Designing a minibinder against S-adenosylmethionine decarboxylase proenzyme

A tryptophan with a broad indole ring sits on one strand of this site, on the S-adenosylmethionine decarboxylase proenzyme of a Dehalococcoidia bacterium. A 65-residue minibinder meets the site with two strands and a helix.

Target sequence: MPKELSLHLLIDGSFGDINKMYDQDALANFLREYPSTLGMNIIHGPVVLPYSAPNPLDSGISGFVVIAESHISVHTFPERNYINIDIFSCRSFDSDKAISDIKAFFSLQTIKSWLVERGLEYLDQNPDGPSNTNQLDAAVNTN

Starting binder: GIAVEPLIVRLPDADDPGRIKEIPIRVRQLDPDGRGLSDAELQRIARAVAAAYYFEAAMRRLRRQ

The two are predicted to dock like this:
Amino acid sequence: MPKELSLHLLIDGSFGDINKMYDQDALANFLREYPSTLGMNIIHGPVVLPYSAPNPLDSGISGFVVIAESHISVHTFPERNYINIDIFSCRSFDSDKAISDIKAFFSLQTIKSWLVERGLEYLDQNPDGPSNTNQLDAAVNTN
Amino acid sequence: GIAVEPLIVRLPDADDPGRIKEIPIRVRQLDPDGRGLSDAELQRIARAVAAAYYFEAAMRRLRRQ
């Protein structure tokens, strides 16, 4: 079986359908039904958890679904009209389709997205290694 | 066009937090009139890579059980 890069699509969206951002059932149905349209098969979930923060601007819904060594996560902040979606997969998927589908489902007016490729050391796509590559410290001791 | 930027994300090793795990990545902007990634965008990406890394580590532990 040929190896593929792990892909991680990051989507930050704003000015969308606030009612869906408050709607636990809509989010659960999205997480349950959408992965198959990208060729992904669920092994656990969805899990959808509402969060009522002391500051309502931080309130929203977090949800995720597990796909074999992969995941899709959604975090909504309806009082900010903002949504954060991550799609991580051990296999390639149609990221342009995912962006379009998510924009349509949440009616997002503003989108930023990045595709992160990981697993480069297994595929020899970077045979000299990551020398002279920018280094990012992601280590945050959060409580 | 497609812009591709190779990066290394450094974070505590999931199995030995006293050691640093280095994760080589490539980042492609999907709205490609950008001239590179801002510091804020790099941190957003680094946090996402970290979350995925620790999620994978947790899944490995669950599957061993």

All structures and binding outcomes here are computer predictions, not measurements. Each variant mutates the binder and is compared with the parent, the best design so far.

1. What does L11→E + E41→Q do, in the first strand and the helix? Computed binding stays about the same. L11 only grazes target A138, and E11 finds no steady partner. Q41 loses the salt bridge to target K112 but still lies against the tryptophan, target W114, which suggests that the bridge is dispensable.

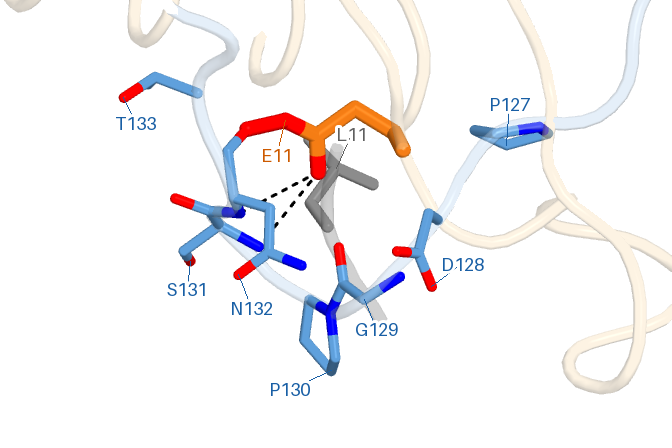
L11→E near target residues P127 to T133, with the old side chain gray, the new one orange and the target blue. In every panel, a dashed line is a polar contact in that particular model; the discussion ignores those that don't recur across predictions.

2. How does E22→K fare in the second strand? No real change in binding is predicted. Glutamate and lysine both just brush target Q135, so the charge reversal probably happens too far out to matter.

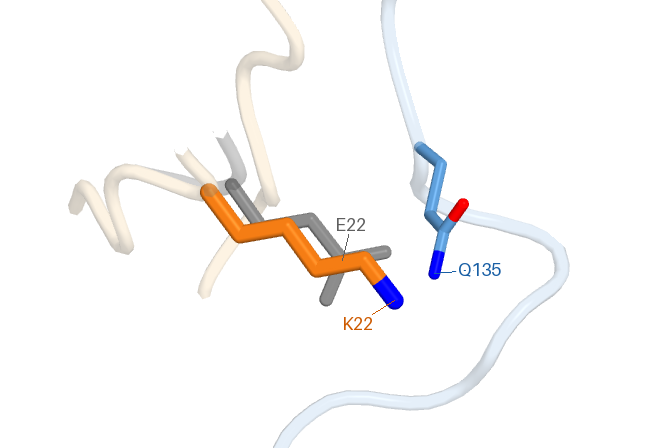
E22→K beside target Q135.

3. What follows from I23→E + R44→V? The variant is predicted to bind more weakly. In the second strand, E23 replaces packing against target R118 with a salt bridge to it. On the helix, R44 packs on target L10 and D12 and pairs with the carboxylates of D12 and D86, whereas short, uncharged valine keeps none of this. That loss is the likelier cause, though neither mutation is tested alone.

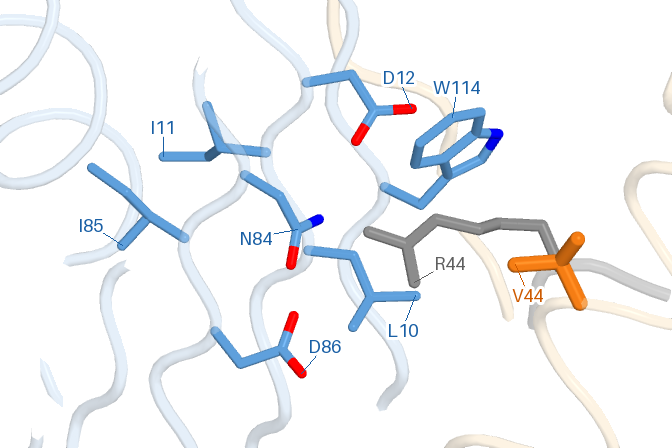
R44→V with target L10, D12, N84 and D86.

4. And R44→V + A48→V, both on the helix? Computed binding goes down. V48 adds target H8 to alanine's contact with L10, but V44 again has no steady partner. The extra packing apparently cannot make up for the missing salt bridges, and may carry a cost of its own.

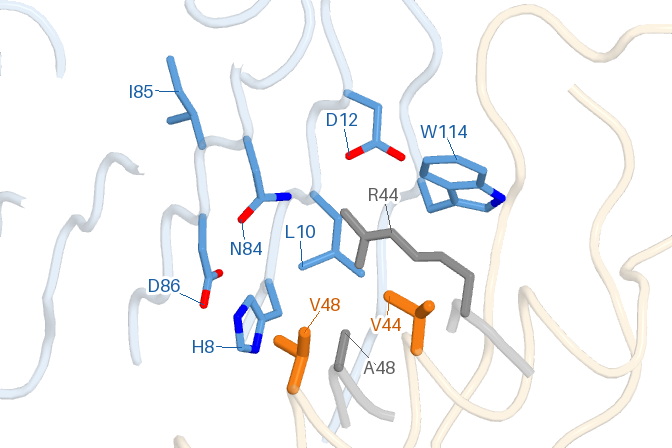
R44→V + A48→V with target H8, L10, D12 and D86.

5. What happens with R10→I in the first strand? It performs like the parent in silico. The salt bridge to target D137 disappears, while packing on Q135 and backbone hydrogen bonds to L136 and A138 remain. This stretch seems to rely more on its backbone than on charge.

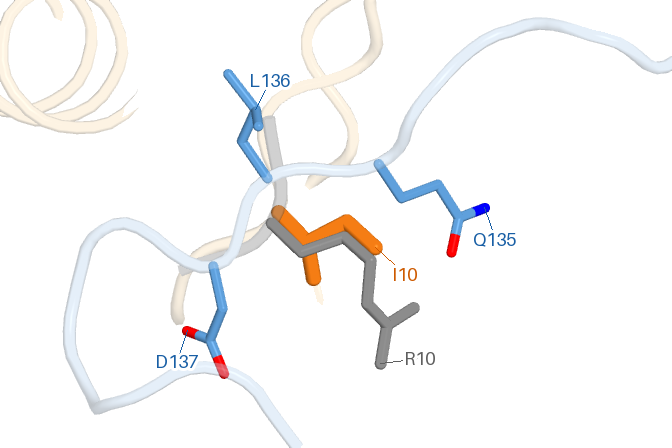
R10→I beside target Q135, L136 and D137.

6. How does E22→S compare? Predicted binding is essentially unchanged. Serine gives up the faint contact with target Q135. With acidic, basic and small polar residues all faring alike, position 22 appears to contribute little.

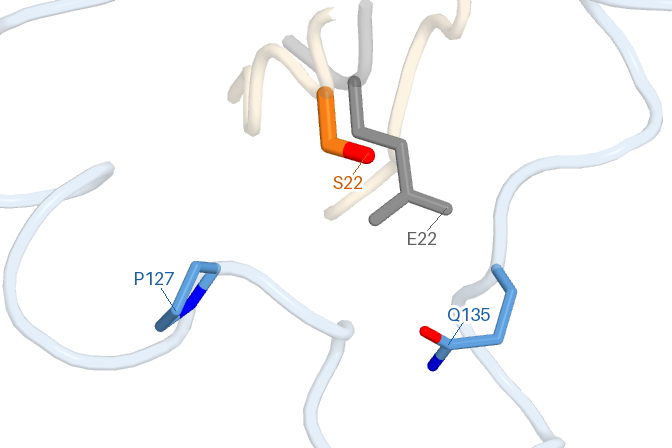
E22→S near target P127 and Q135.

7. What comes of P12→L + A52→D? The pair is predicted to strengthen binding, and this variant becomes the parent. In the first strand, L12 skims target V140, where proline had no steady contact. On the helix, A52 touches only target F88, whereas D52 packs on H8, H71 and F88, hydrogen-bonds to S70 and forms a salt bridge with R118. A short carboxylate plausibly suits this polar, partly basic patch, but replacing proline could also help the backbone, so the credit cannot be divided.

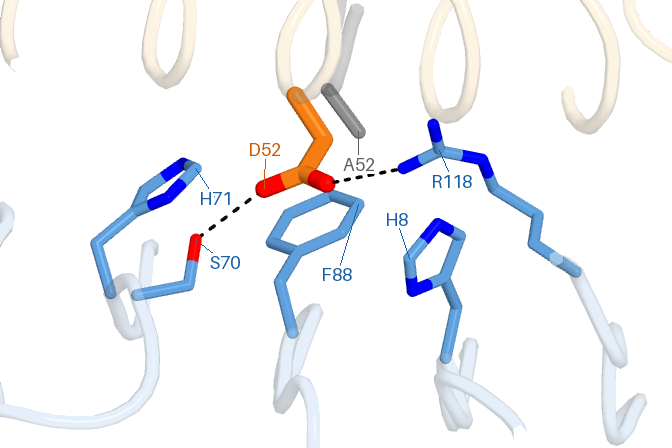
A52→D among target H8, S70, H71, F88 and R118.

8. What is the effect of V9→W + E41→S? This variant underperforms in silico. In the first strand, W9 spreads over target L136, A138 and A139, where valine only grazed L136. S41 loses the bridge to target K112 but packs on and hydrogen-bonds to W114. Elsewhere, binder R10 loses target D137 and binder D52 loses target H71. The bulky ring may shift the fit, though the contacts do not settle which mutation is responsible.

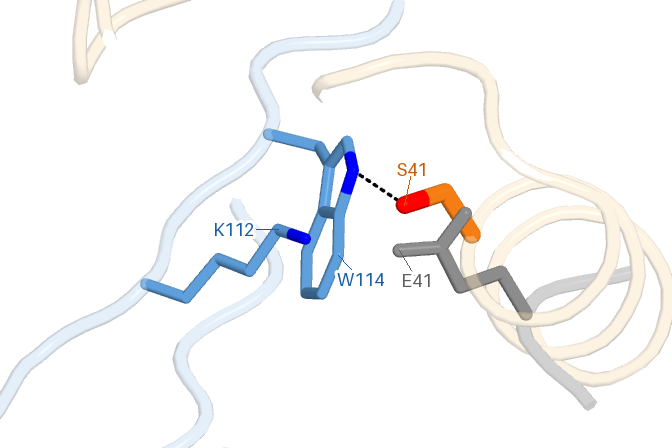
E41→S beside target K112 and W114.

9. What about Q29→Y in the second strand? It is predicted to bind more tightly and is carried forward as the parent. Both side chains pack on target W114, but an aromatic ring probably complements the indole better than a flexible amide does. Smaller shifts accompany it: binder R63 gains a salt bridge to target E69, while binder D52 loses its hydrogen bond to target S70.

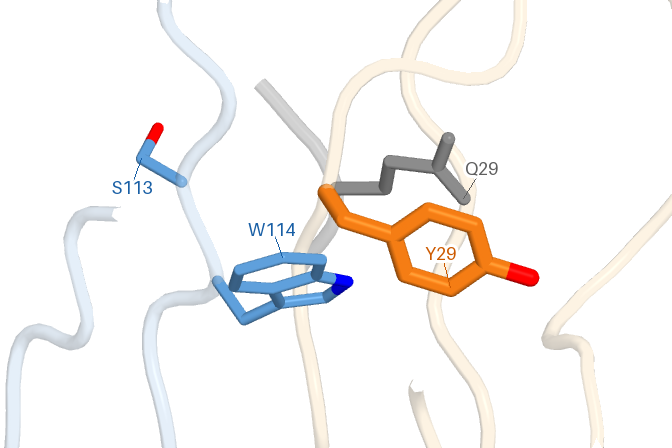
Q29→Y beside target S113 and W114.

10. How does I8→V fare in the first strand? Computed binding holds level. The packing moves from target Q135 to T133, the backbone hydrogen bond to L136 persists, and another forms with N134. Both residues are branched and suit a strand, which may explain why they are interchangeable.

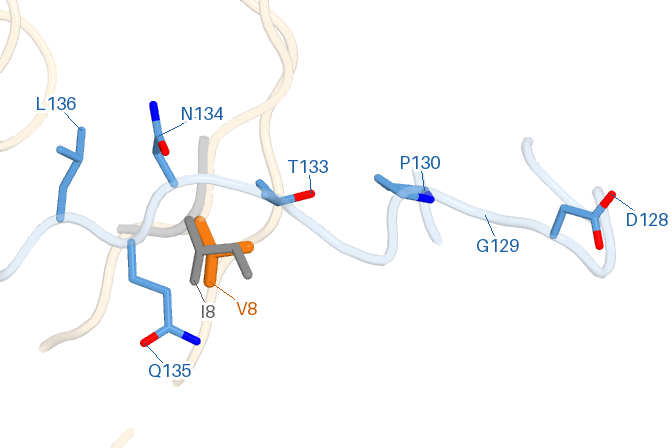
I8→V with target T133, N134, Q135 and L136.

11. What does R26→N + R44→S do? The variant is predicted to bind worse. In the second strand, N26 keeps the backbone pairing with target E117, but trades the salt bridge for a hydrogen bond and no longer reaches L120. S44 just brushes target L10, losing arginine's bridges to D12 and D86, packing on N84 and hydrogen bond to the I11 backbone. Two acidic spots lose their partners at once, and either could account for the drop.

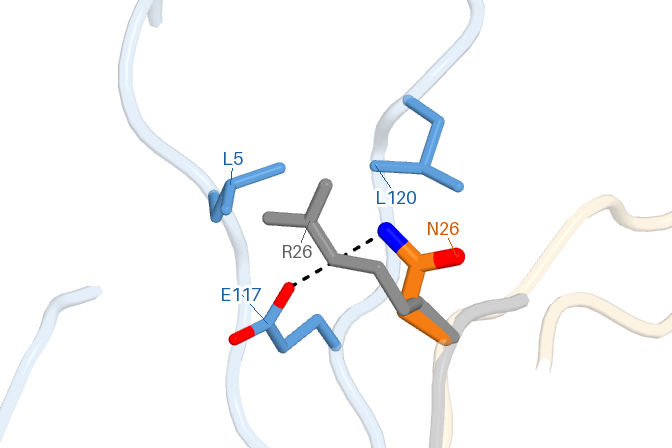
R26→N with target L5, E117 and L120.

12. What happens on the helix with E41→P + R44→Y? Computed binding goes down sharply. P41 loses both target K112 and W114. Y44 hydrogen-bonds to target N84 and packs on W114, but offers no positive charge to D12 and D86. Proline, which lacks a backbone NH, may also disturb the helix, and this could explain why the loss exceeds that of the other variants lacking R44.

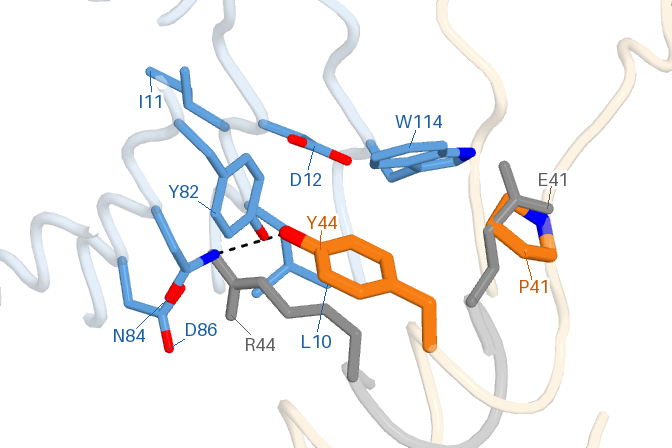
E41→P + R44→Y with target D12, N84, D86 and W114.

13. How does L7→M compare in the first strand? The two designs are predicted to bind about equally well. Methionine packs on target L136 just as leucine does, so either hydrophobic side chain seems sufficient.

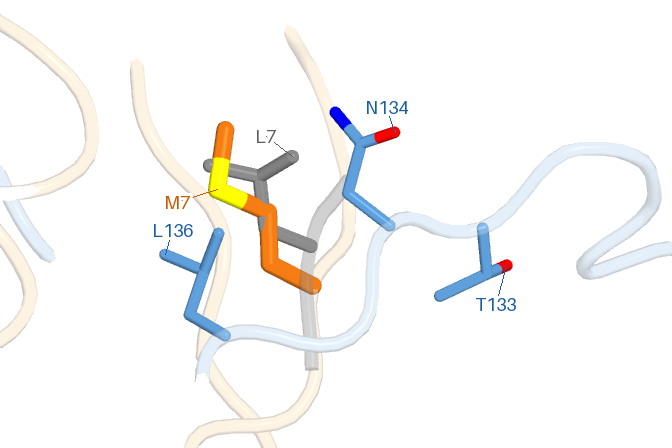
L7→M near target T133, N134 and L136.

14. What follows from I23→L + R63→Q? In silico, the variant matches the parent. L23 makes only slight contact with target R118, where isoleucine packs against it. At the end of the helix, Q63 gives up both packing and a salt bridge with target E69. Neither interaction appears essential.

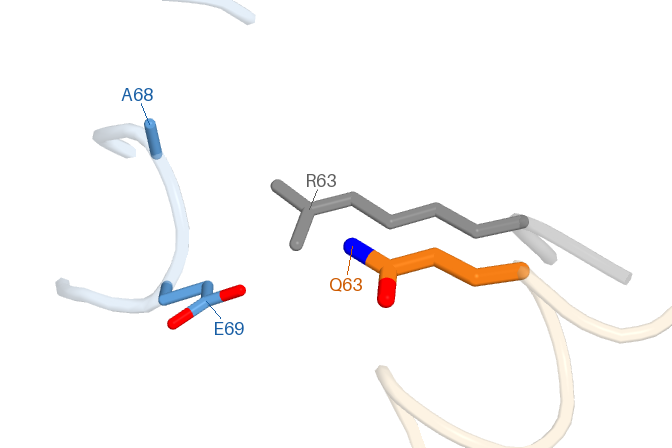
R63→Q near target A68 and E69.

15. What does Y53→D do on the helix? Predicted binding hardly moves. Tyrosine only grazes target R118, and aspartate forms a salt bridge with it. Binder D52 and E56 already pair with that arginine in the parent, so a third carboxylate may have little to add.

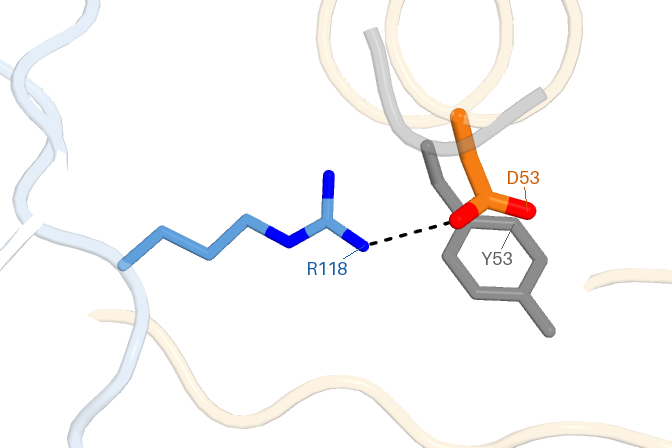
Y53→D beside target R118.

16. And V27→I in the second strand? Computed binding is much as before. Both residues pack on target W114, and the extra carbon brings no new partner.

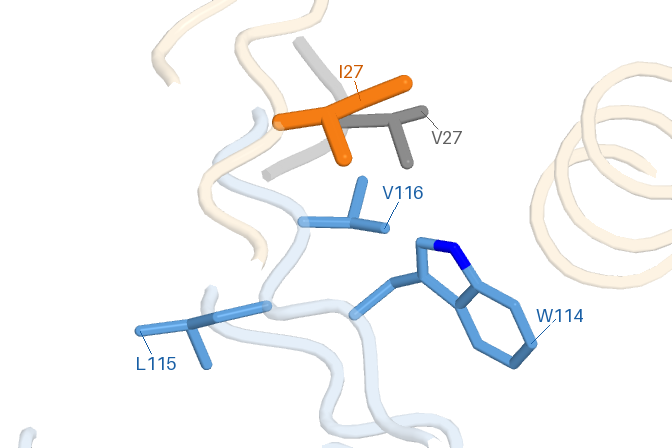
V27→I with target W114, L115 and V116.

The best design overall is variant 9, which carries P12→L + Q29→Y + A52→D. It is predicted to bind far more tightly than the starting binder, and its interface is modelled with confidence.

Final binder: GIAVEPLIVRLLDADDPGRIKEIPIRVRYLDPDGRGLSDAELQRIARAVAADYYFEAAMRRLRRQ

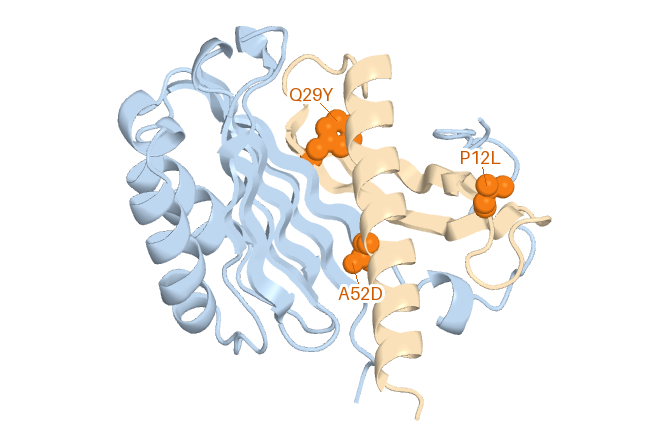
The final complex, with the target pale blue, the binder pale orange and the side chains that differ from the start as orange spheres.

What does this target want from a binder? The predictions favor covering target W114, with an aromatic residue at binder position 29 and branched hydrophobic residues at 27 and 45. They favor a long, positive side chain at 44 to meet target D12 and D86: every variant lacking R44 is predicted to bind worse, although each carries a second mutation. They also favor aspartate at 52, between target H8, H71 and R118, with the caveat that it arrives together with L12.

The modelled interface also rests on backbone pairing, from binder positions 26 and 28 to target E117 and L115, and from position 8 to target L136. Arginine at 26 is worth keeping for target E117, and binder F55 packs on target V66, S70 and H71, though it is never varied.

The predictions argue against short or uncharged residues at 44 and, less certainly, proline at 41 or tryptophan at 9. Position 22 tolerates varied chemistry, and the salt bridges from 10, 41 and 63 appear optional. More contacts alone do not ensure tighter predicted binding, and another acid beside target R118, at position 53, brings no gain.